A glutamine on a helix of Clostridium phosphoglycerate mutase sits in the middle of this site, with a patch of isoleucines beside it and loops on either flank. The binder is a 124-residue nanobody. Every structure and outcome here comes from computational prediction, with no assay behind it.

Target sequence: MNVGLIRHFKVDYRKSFFMTSKEFKNWEENYNISGVIRKDVELMGINWDKCYSSTLIRAITTAQHVYNDDIIQNDLIRETIIDPIFKSNLKLPYWFWAISGRIAWYFNHKSQQENKIITKEKAEKFVDLLLNEARKEGTENILIFTHGFFMYSLQKELKKRSFTGKLIYSPKNGILYLYKK

Starting nanobody: QVQLQESGGGLVQAGGSLRLSCAASGRTVRRLAMGWFRQAPGKEREFVAAIFLRVDLTYDADSVKGRFAISRDNAKNTVYLQMNSLKPEDTAVYYCAAEIGGGHIFKPSSYEYWGQGTQVTVSS

Numbering is sequential along each chain, not an antibody scheme. That glutamine is target Gln64, and the nanobody starts with CDR1 and CDR2 around it, while CDR3 reaches the target loop from Ser34 to Arg38. Each variant is built on the running best, and replacements are always in the binder.

The first variant changes valine 55 to isoleucine and leucine 57 to histidine in CDR2. Both original residues rest on target Ile60 and Gln73, and the valine also meets Gln64 and Ile71. The predicted binding call is a loss. No reliable pose emerges, so crowding or added polarity at a greasy contact is only a guess.

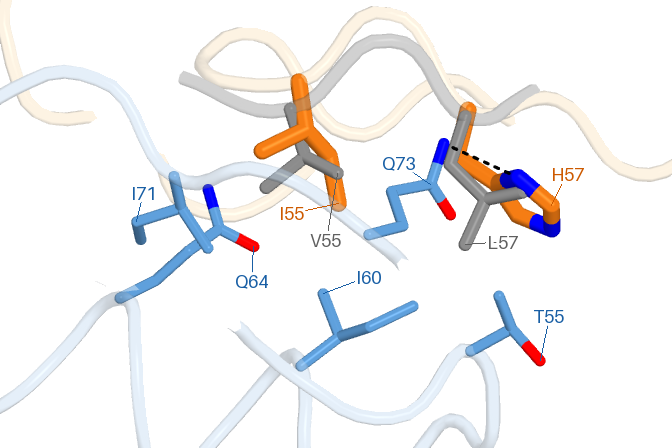
Valine 55 to isoleucine and leucine 57 to histidine, with old side chains gray, new ones orange, and target residues including Ile60, Ile71 and Gln73 blue. Here and below, any dashes link polar atoms that lie close in one sampled model; a bond that most other predictions lack is treated as absent in the text.

Next come leucine 53 to alanine in CDR2 and glycine 101 to tryptophan in CDR3. The leucine grazes target Gln64, and the glycine backbone hydrogen-bonds to target Arg38. Relative to the running best, the pair is predicted to be detrimental. The binder cannot be placed with confidence, and neither replacement can be singled out.

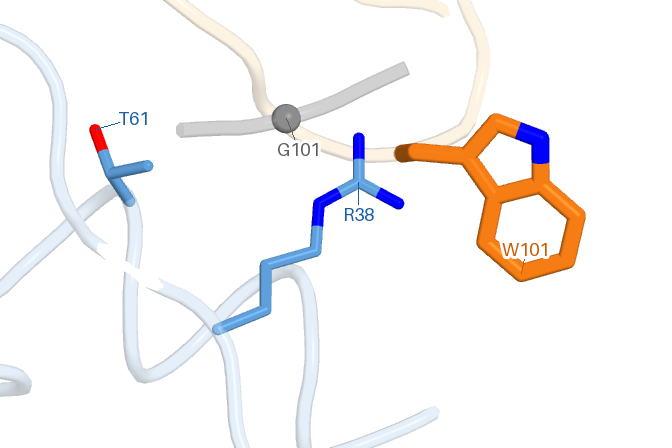
Glycine 101 to tryptophan beside target Arg38 and Thr61.

Aspartate 56 to threonine alters a CDR2 residue whose backbone bonds to target Gln73. This one is flagged as a possible gain in predicted affinity and becomes the running best. Threonine bonds to that glutamine through its side chain, while binder Leu57 picks up target Thr55 and binder Val55 leaves Gln73. A neutral hydroxyl may suit the amide better than a carboxylate does.

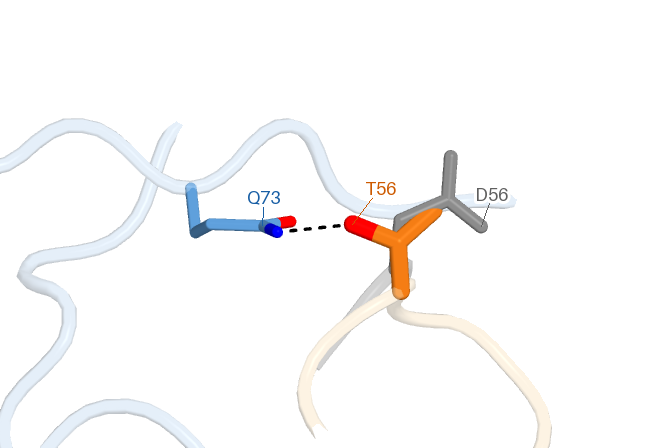
Aspartate 56 to threonine beside target Gln73.

Leucine 53 to alanine returns, now with leucine 57 to alanine. The first leucine skims target Gln64, and the second lies against target Thr55, Ile60 and Gln73. The modelled complex seems more tightly bound, and both alanines carry forward. The backbones of binder Ala53 and Ala57 now bond to target Gln64 and Gln73 respectively, although binder Leu32 and Arg54 lose backbone bonds to Gln64. Smaller side chains plausibly let the CDR2 main chain settle closer.

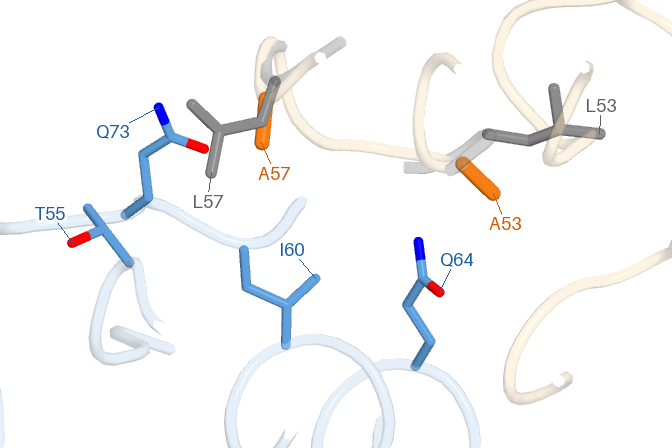
Leucines 53 and 57 to alanine, with target Thr55, Ile60, Gln64 and Gln73.

Phenylalanine 52 to leucine comes with alanine 57 to proline, both in CDR2. The ring covers target Ile57, Ile60 and Gln64, and the alanine backbone bonds to target Gln73. The computed call is a large loss. There is no dependable pose, but leucine lacks the ring's broad face and proline cannot donate a backbone hydrogen bond, so either could matter.

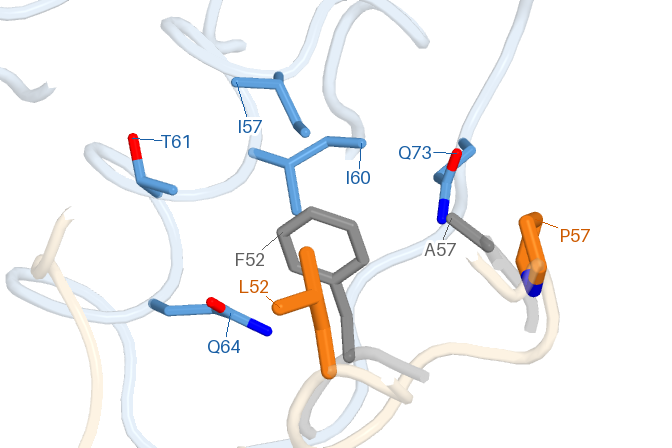
Phenylalanine 52 to leucine and alanine 57 to proline, with target Ile57, Ile60, Gln64 and Gln73.

Another variant changes leucine 32 to tyrosine in CDR1 and glycine 101 to tyrosine. The leucine has no steady contact, and the glycine now only brushes target Arg38 and Gln64. The pair is predicted to benefit binding and joins the running best. Binder Tyr32 lightly touches target Gln64, as binder Tyr101 does target Val36 and Arg38. Such faint contacts explain little, though CDR2 also gains packing on target Ile60, Thr61 and Gln64, which suggests an indirect effect.

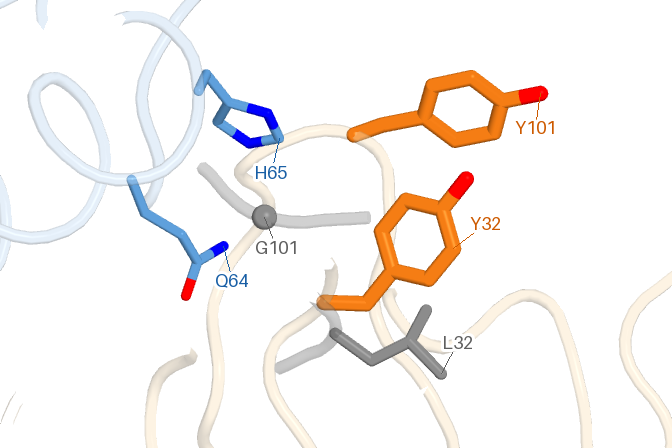
Glycine 101 to tyrosine and leucine 32 to tyrosine near target Gln64 and His65, with the old binder laid onto the new pose.

Glycine 103 to aspartate puts a charge where CDR3 just grazes target Gly35. The prediction flags a possible affinity loss. The aspartate forms a salt bridge with target Arg38 and a backbone bond with target Val36, but binder Gly102 loses its own bond to Val36, and binder His104 comes off target Ile33. The salt bridge apparently does not repay the rearrangement.

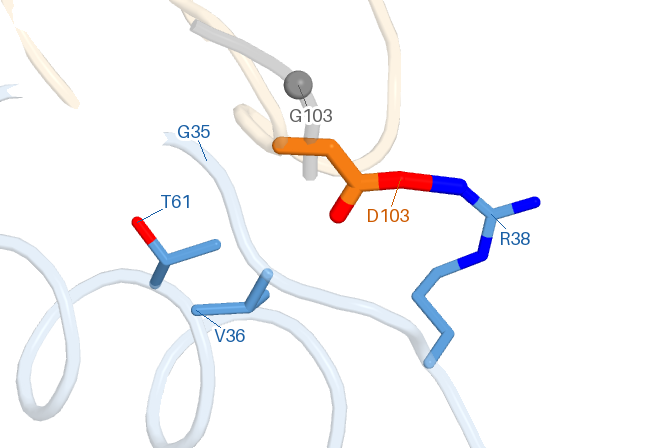
Glycine 103 to aspartate among target Gly35, Val36, Arg38 and Thr61.

Alanine 33 to threonine in CDR1 is paired with threonine 56 to glutamine. At this point the old residues only skim target Gln64 and Gln73 respectively. The complex seems more tightly bound in the prediction, and both are kept. Binder Thr33 hydrogen-bonds to target Gln64, and the backbone bond to target Gln73 passes from binder Ala57 to Gln56. Binder Ile105 also regains target Ile57. The added hydroxyl is an appealing explanation, but it is not tested alone.

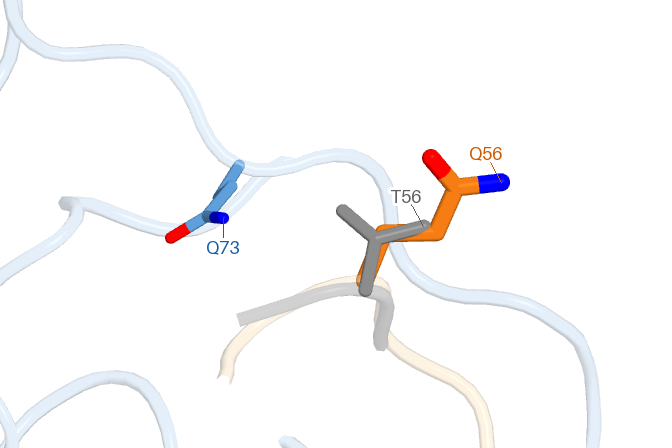
Threonine 56 to glutamine beside target Gln73.

Now take arginine 30 to leucine in CDR1 with phenylalanine 52 to leucine. The arginine brushes target Asn68 and Asp69, and the ring sits on target Ile60 and Thr61. The predicted call is a large loss. No convincing pose results. Lost ring packing could be responsible, as could removing a positive charge near the target's aspartate.

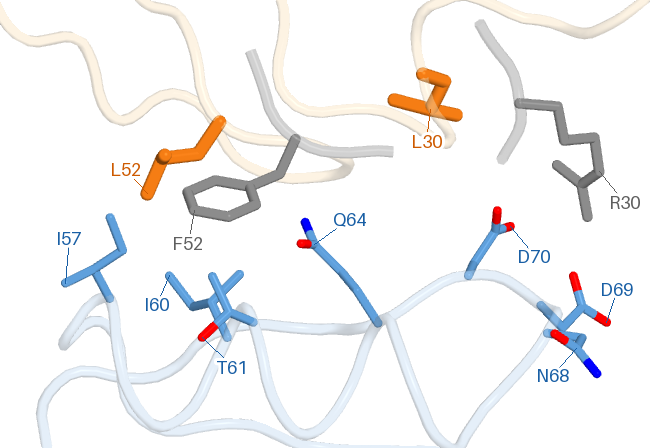
Arginine 30 and phenylalanine 52 to leucine, with target Ile60, Thr61, Asn68 and Asp69.

Alanine 53 to leucine and arginine 54 to isoleucine change CDR2 neighbors. The alanine bonds to and rests on target Gln64. The arginine bonds to the backbone of target Gln64 and Tyr67, lies along Asn68 and Asp69, and pairs main chains with Ile71. The variant is expected to be strongly detrimental to binding. Its pose is uncertain, but isoleucine cannot supply arginine's side-chain hydrogen bonds, and leucine may crowd the helix.

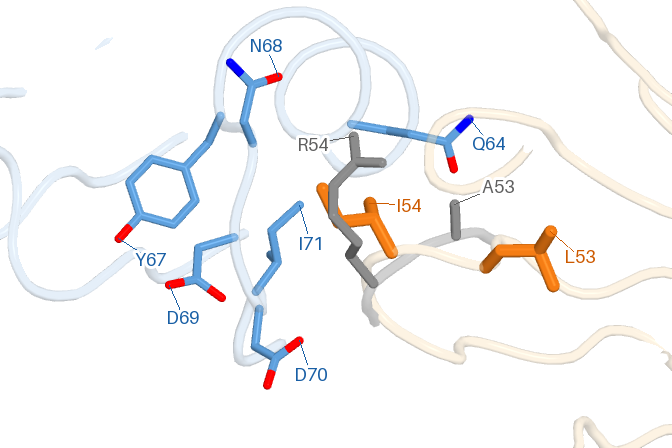
Arginine 54 to isoleucine and alanine 53 to leucine, laid onto the earlier pose near target Gln64 and Tyr67 through Ile71.

Phenylalanine 52 to tyrosine and alanine 53 to isoleucine enlarge the residues facing target Ile60, Thr61 and Gln64. The flag is a possible large loss of computed affinity. Tyrosine keeps the packing and adds a hydrogen bond to Thr61, and isoleucine keeps the backbone bond to Gln64. However, binder Gln56, Ile100 and Ile105 lose their contacts with target Gln73, Arg38 and Ile57 respectively. Extra bulk at the center may lift the edges.

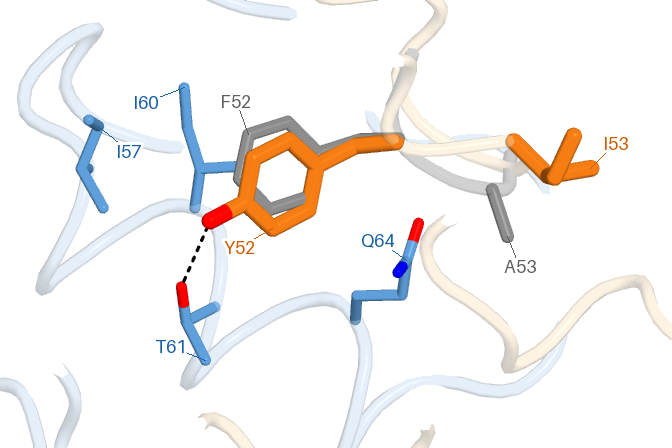
Phenylalanine 52 to tyrosine and alanine 53 to isoleucine, with target Ile57, Ile60, Thr61 and Gln64.

Phenylalanine 52 to lysine comes with glycine 103 to glutamine, replacing the ring on target Ile60 and Thr61 and a light touch on target Gly35. The modelled complex seems far more loosely bound. Lysine bonds to target Thr61 and Gln64, and the new glutamine to the backbone of target Val36, yet binder Thr33 and Ile100 lose their bonds to target Gln64 and Arg38. Burying a charge beside isoleucines is probably costly, though the CDR3 change may contribute.

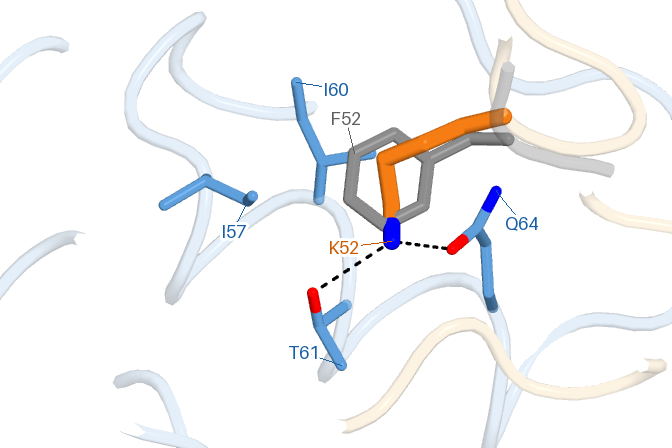
Phenylalanine 52 to lysine, with target Ile57, Ile60, Thr61 and Gln64.

Phenylalanine 106 to valine shrinks a CDR3 residue spanning target Ile33 and Ile57. The predicted binding call is no change, and phenylalanine stays. Valine reaches only Ile33, but binder Phe52 picks up target Ile57, while binder Tyr59 and Ile105 engage target Ile33. The neighbors seem to compensate.

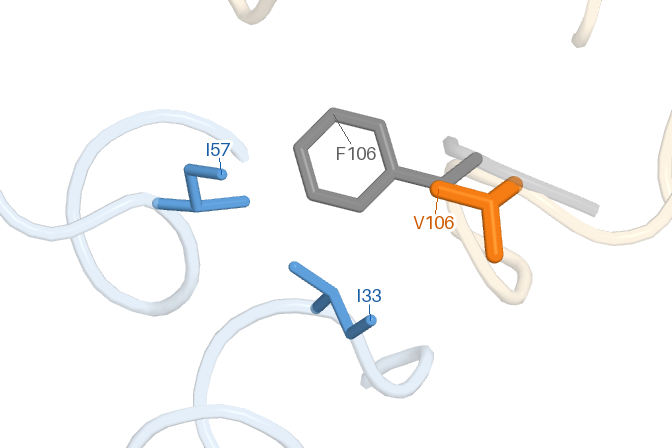
Phenylalanine 106 to valine beside target Ile33 and Ile57.

Glycine 102 to valine is combined with phenylalanine 106 to isoleucine. The glycine pairs backbones with target Val36, and the ring contacts target Ile33 and Ile57. Against the running best, this is predicted to be detrimental. Binder Val102 loses the pairing and merely grazes target Thr61, binder Ile106 keeps only target Ile33, and binder Ile100 releases target Arg38. Since valine is tolerated at 106, losing the glycine is the likelier cause.

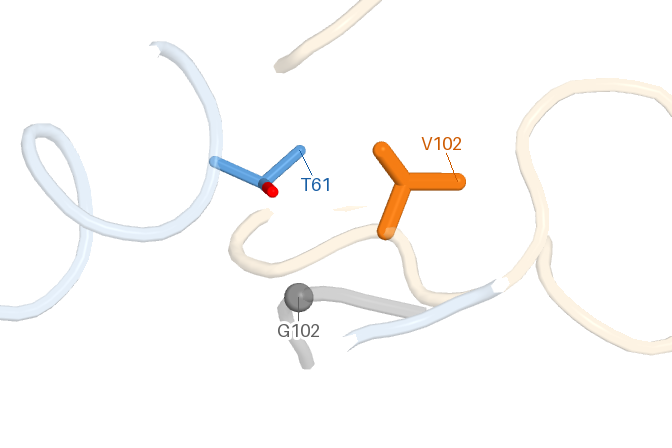
Glycine 102 to valine near target Thr61, with the old binder laid onto the new pose.

Arginine 30 to isoleucine and tyrosine 32 to leucine alter light CDR1 contacts, the first with target Asn68 and Asp69, the second with target Gln64. The prediction flags a possible large affinity loss. Neither new residue holds a steady contact, and CDR3 loses its backbone bonds to target Val36 and Arg38. The local contacts do not explain so large an effect; perhaps CDR1 helps position CDR3.

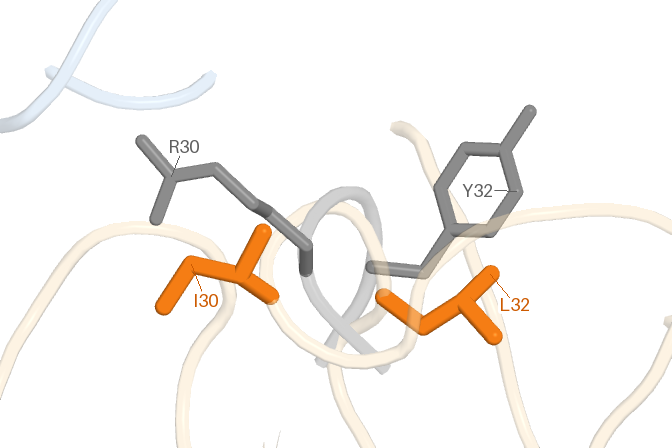
Arginine 30 to isoleucine and tyrosine 32 to leucine, with the old binder laid onto the new pose and no target residue close enough to draw.

Phenylalanine 52 to serine and isoleucine 100 to asparagine make two hydrophobic residues polar. The ring rests on target Ile60 and Thr61, and the isoleucine's backbone, in CDR3, bonds to target Arg38. The computed complex seems much more loosely bound. It has no trustworthy pose, though serine would presumably leave the helix's greasy face poorly covered.

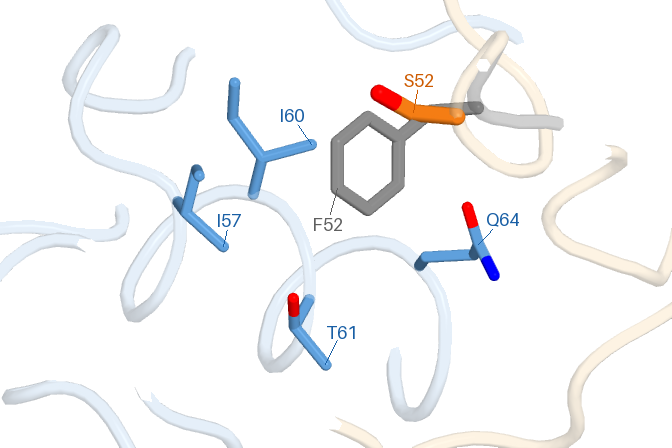
Phenylalanine 52 to serine, laid onto the earlier pose near target Ile57, Ile60, Thr61 and Gln64.

Alanine 57 to proline is tried with phenylalanine 106 to leucine. The alanine now skims target Ile60 and Gln73, and the ring lies on target Ile33 and Ile57. The pair is predicted to be very detrimental to binding. No settled pose appears. Given the tolerance for valine at 106, suspicion falls on proline constraining the CDR2 backbone.

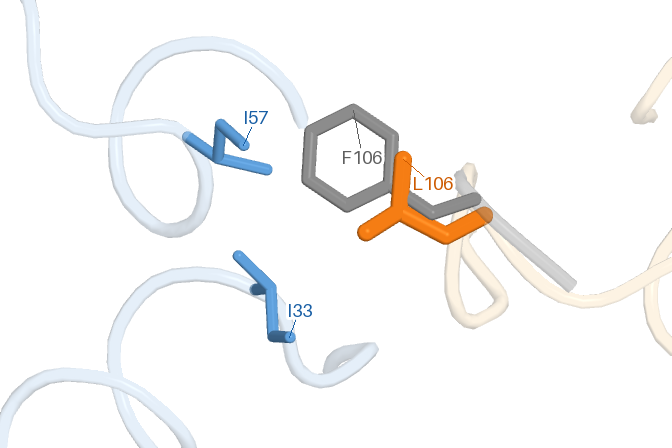
Phenylalanine 106 to leucine beside target Ile33 and Ile57.

Phenylalanine 52 to leucine with alanine 53 to tyrosine removes the ring over target Ile60 and Thr61 and puts one where alanine meets target Gln64. The flag is a possible large drop in predicted affinity. The binder again cannot be placed reliably, so lost packing and crowding both remain inferences.

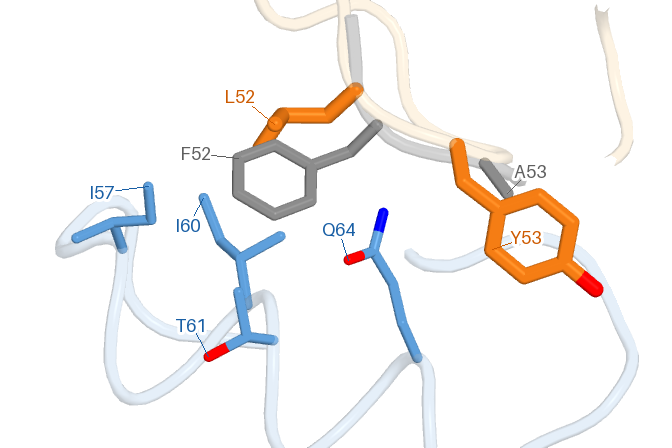
Phenylalanine 52 to leucine and alanine 53 to tyrosine, with target Ile57, Ile60, Thr61 and Gln64.

The overall best carries Tyr32, Thr33, Ala53, Gln56, Ala57 and Tyr101. It is predicted to bind far better than the start, through a confidently modelled interface.

Final sequence: QVQLQESGGGLVQAGGSLRLSCAASGRTVRRYTMGWFRQAPGKEREFVAAIFARVQATYDADSVKGRFAISRDNAKNTVYLQMNSLKPEDTAVYYCAAEIYGGHIFKPSSYEYWGQGTQVTVSS

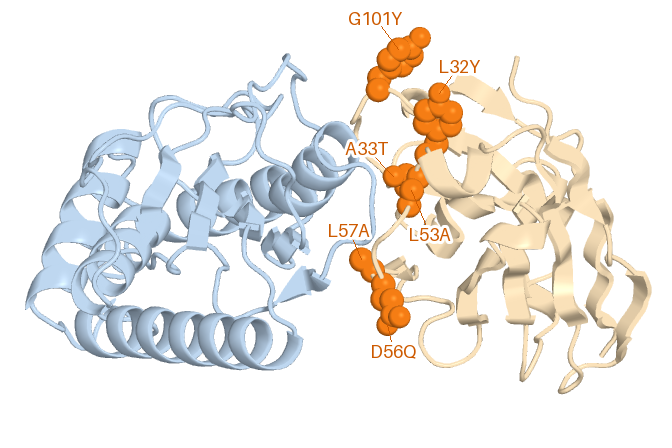
The whole final complex, with the target pale blue, the binder pale orange and side chains that differ from the start as orange spheres.

On the target helix, the predictions favor binder Phe52 over Ile60 and Thr61, a small residue at binder position 53, and a hydrogen-bond partner for target Gln64 such as binder Thr33. Every variant replacing Phe52 fares far worse, although each carries a second replacement. Along the rest of CDR2, they favor Arg54 against the target loop around Tyr67, Val55 on target Ile71, a neutral polar residue at 56 by target Gln73, and alanine at 57.

In CDR3, they favor glycines at 102 and 103, intact backbone bonds to target Val36 and Arg38, and hydrophobic cover for target Ile33 and Ile57, with some freedom of size at binder position 106. The binder's tyrosines at 32 and 101 are supported as a pair. The predictions argue against bulk at binder position 53, proline at 57, and making 30 and 32 aliphatic together. They also disfavor adding a hydrogen bond or salt bridge at the expense of CDR3's existing backbone bonds to the target loop.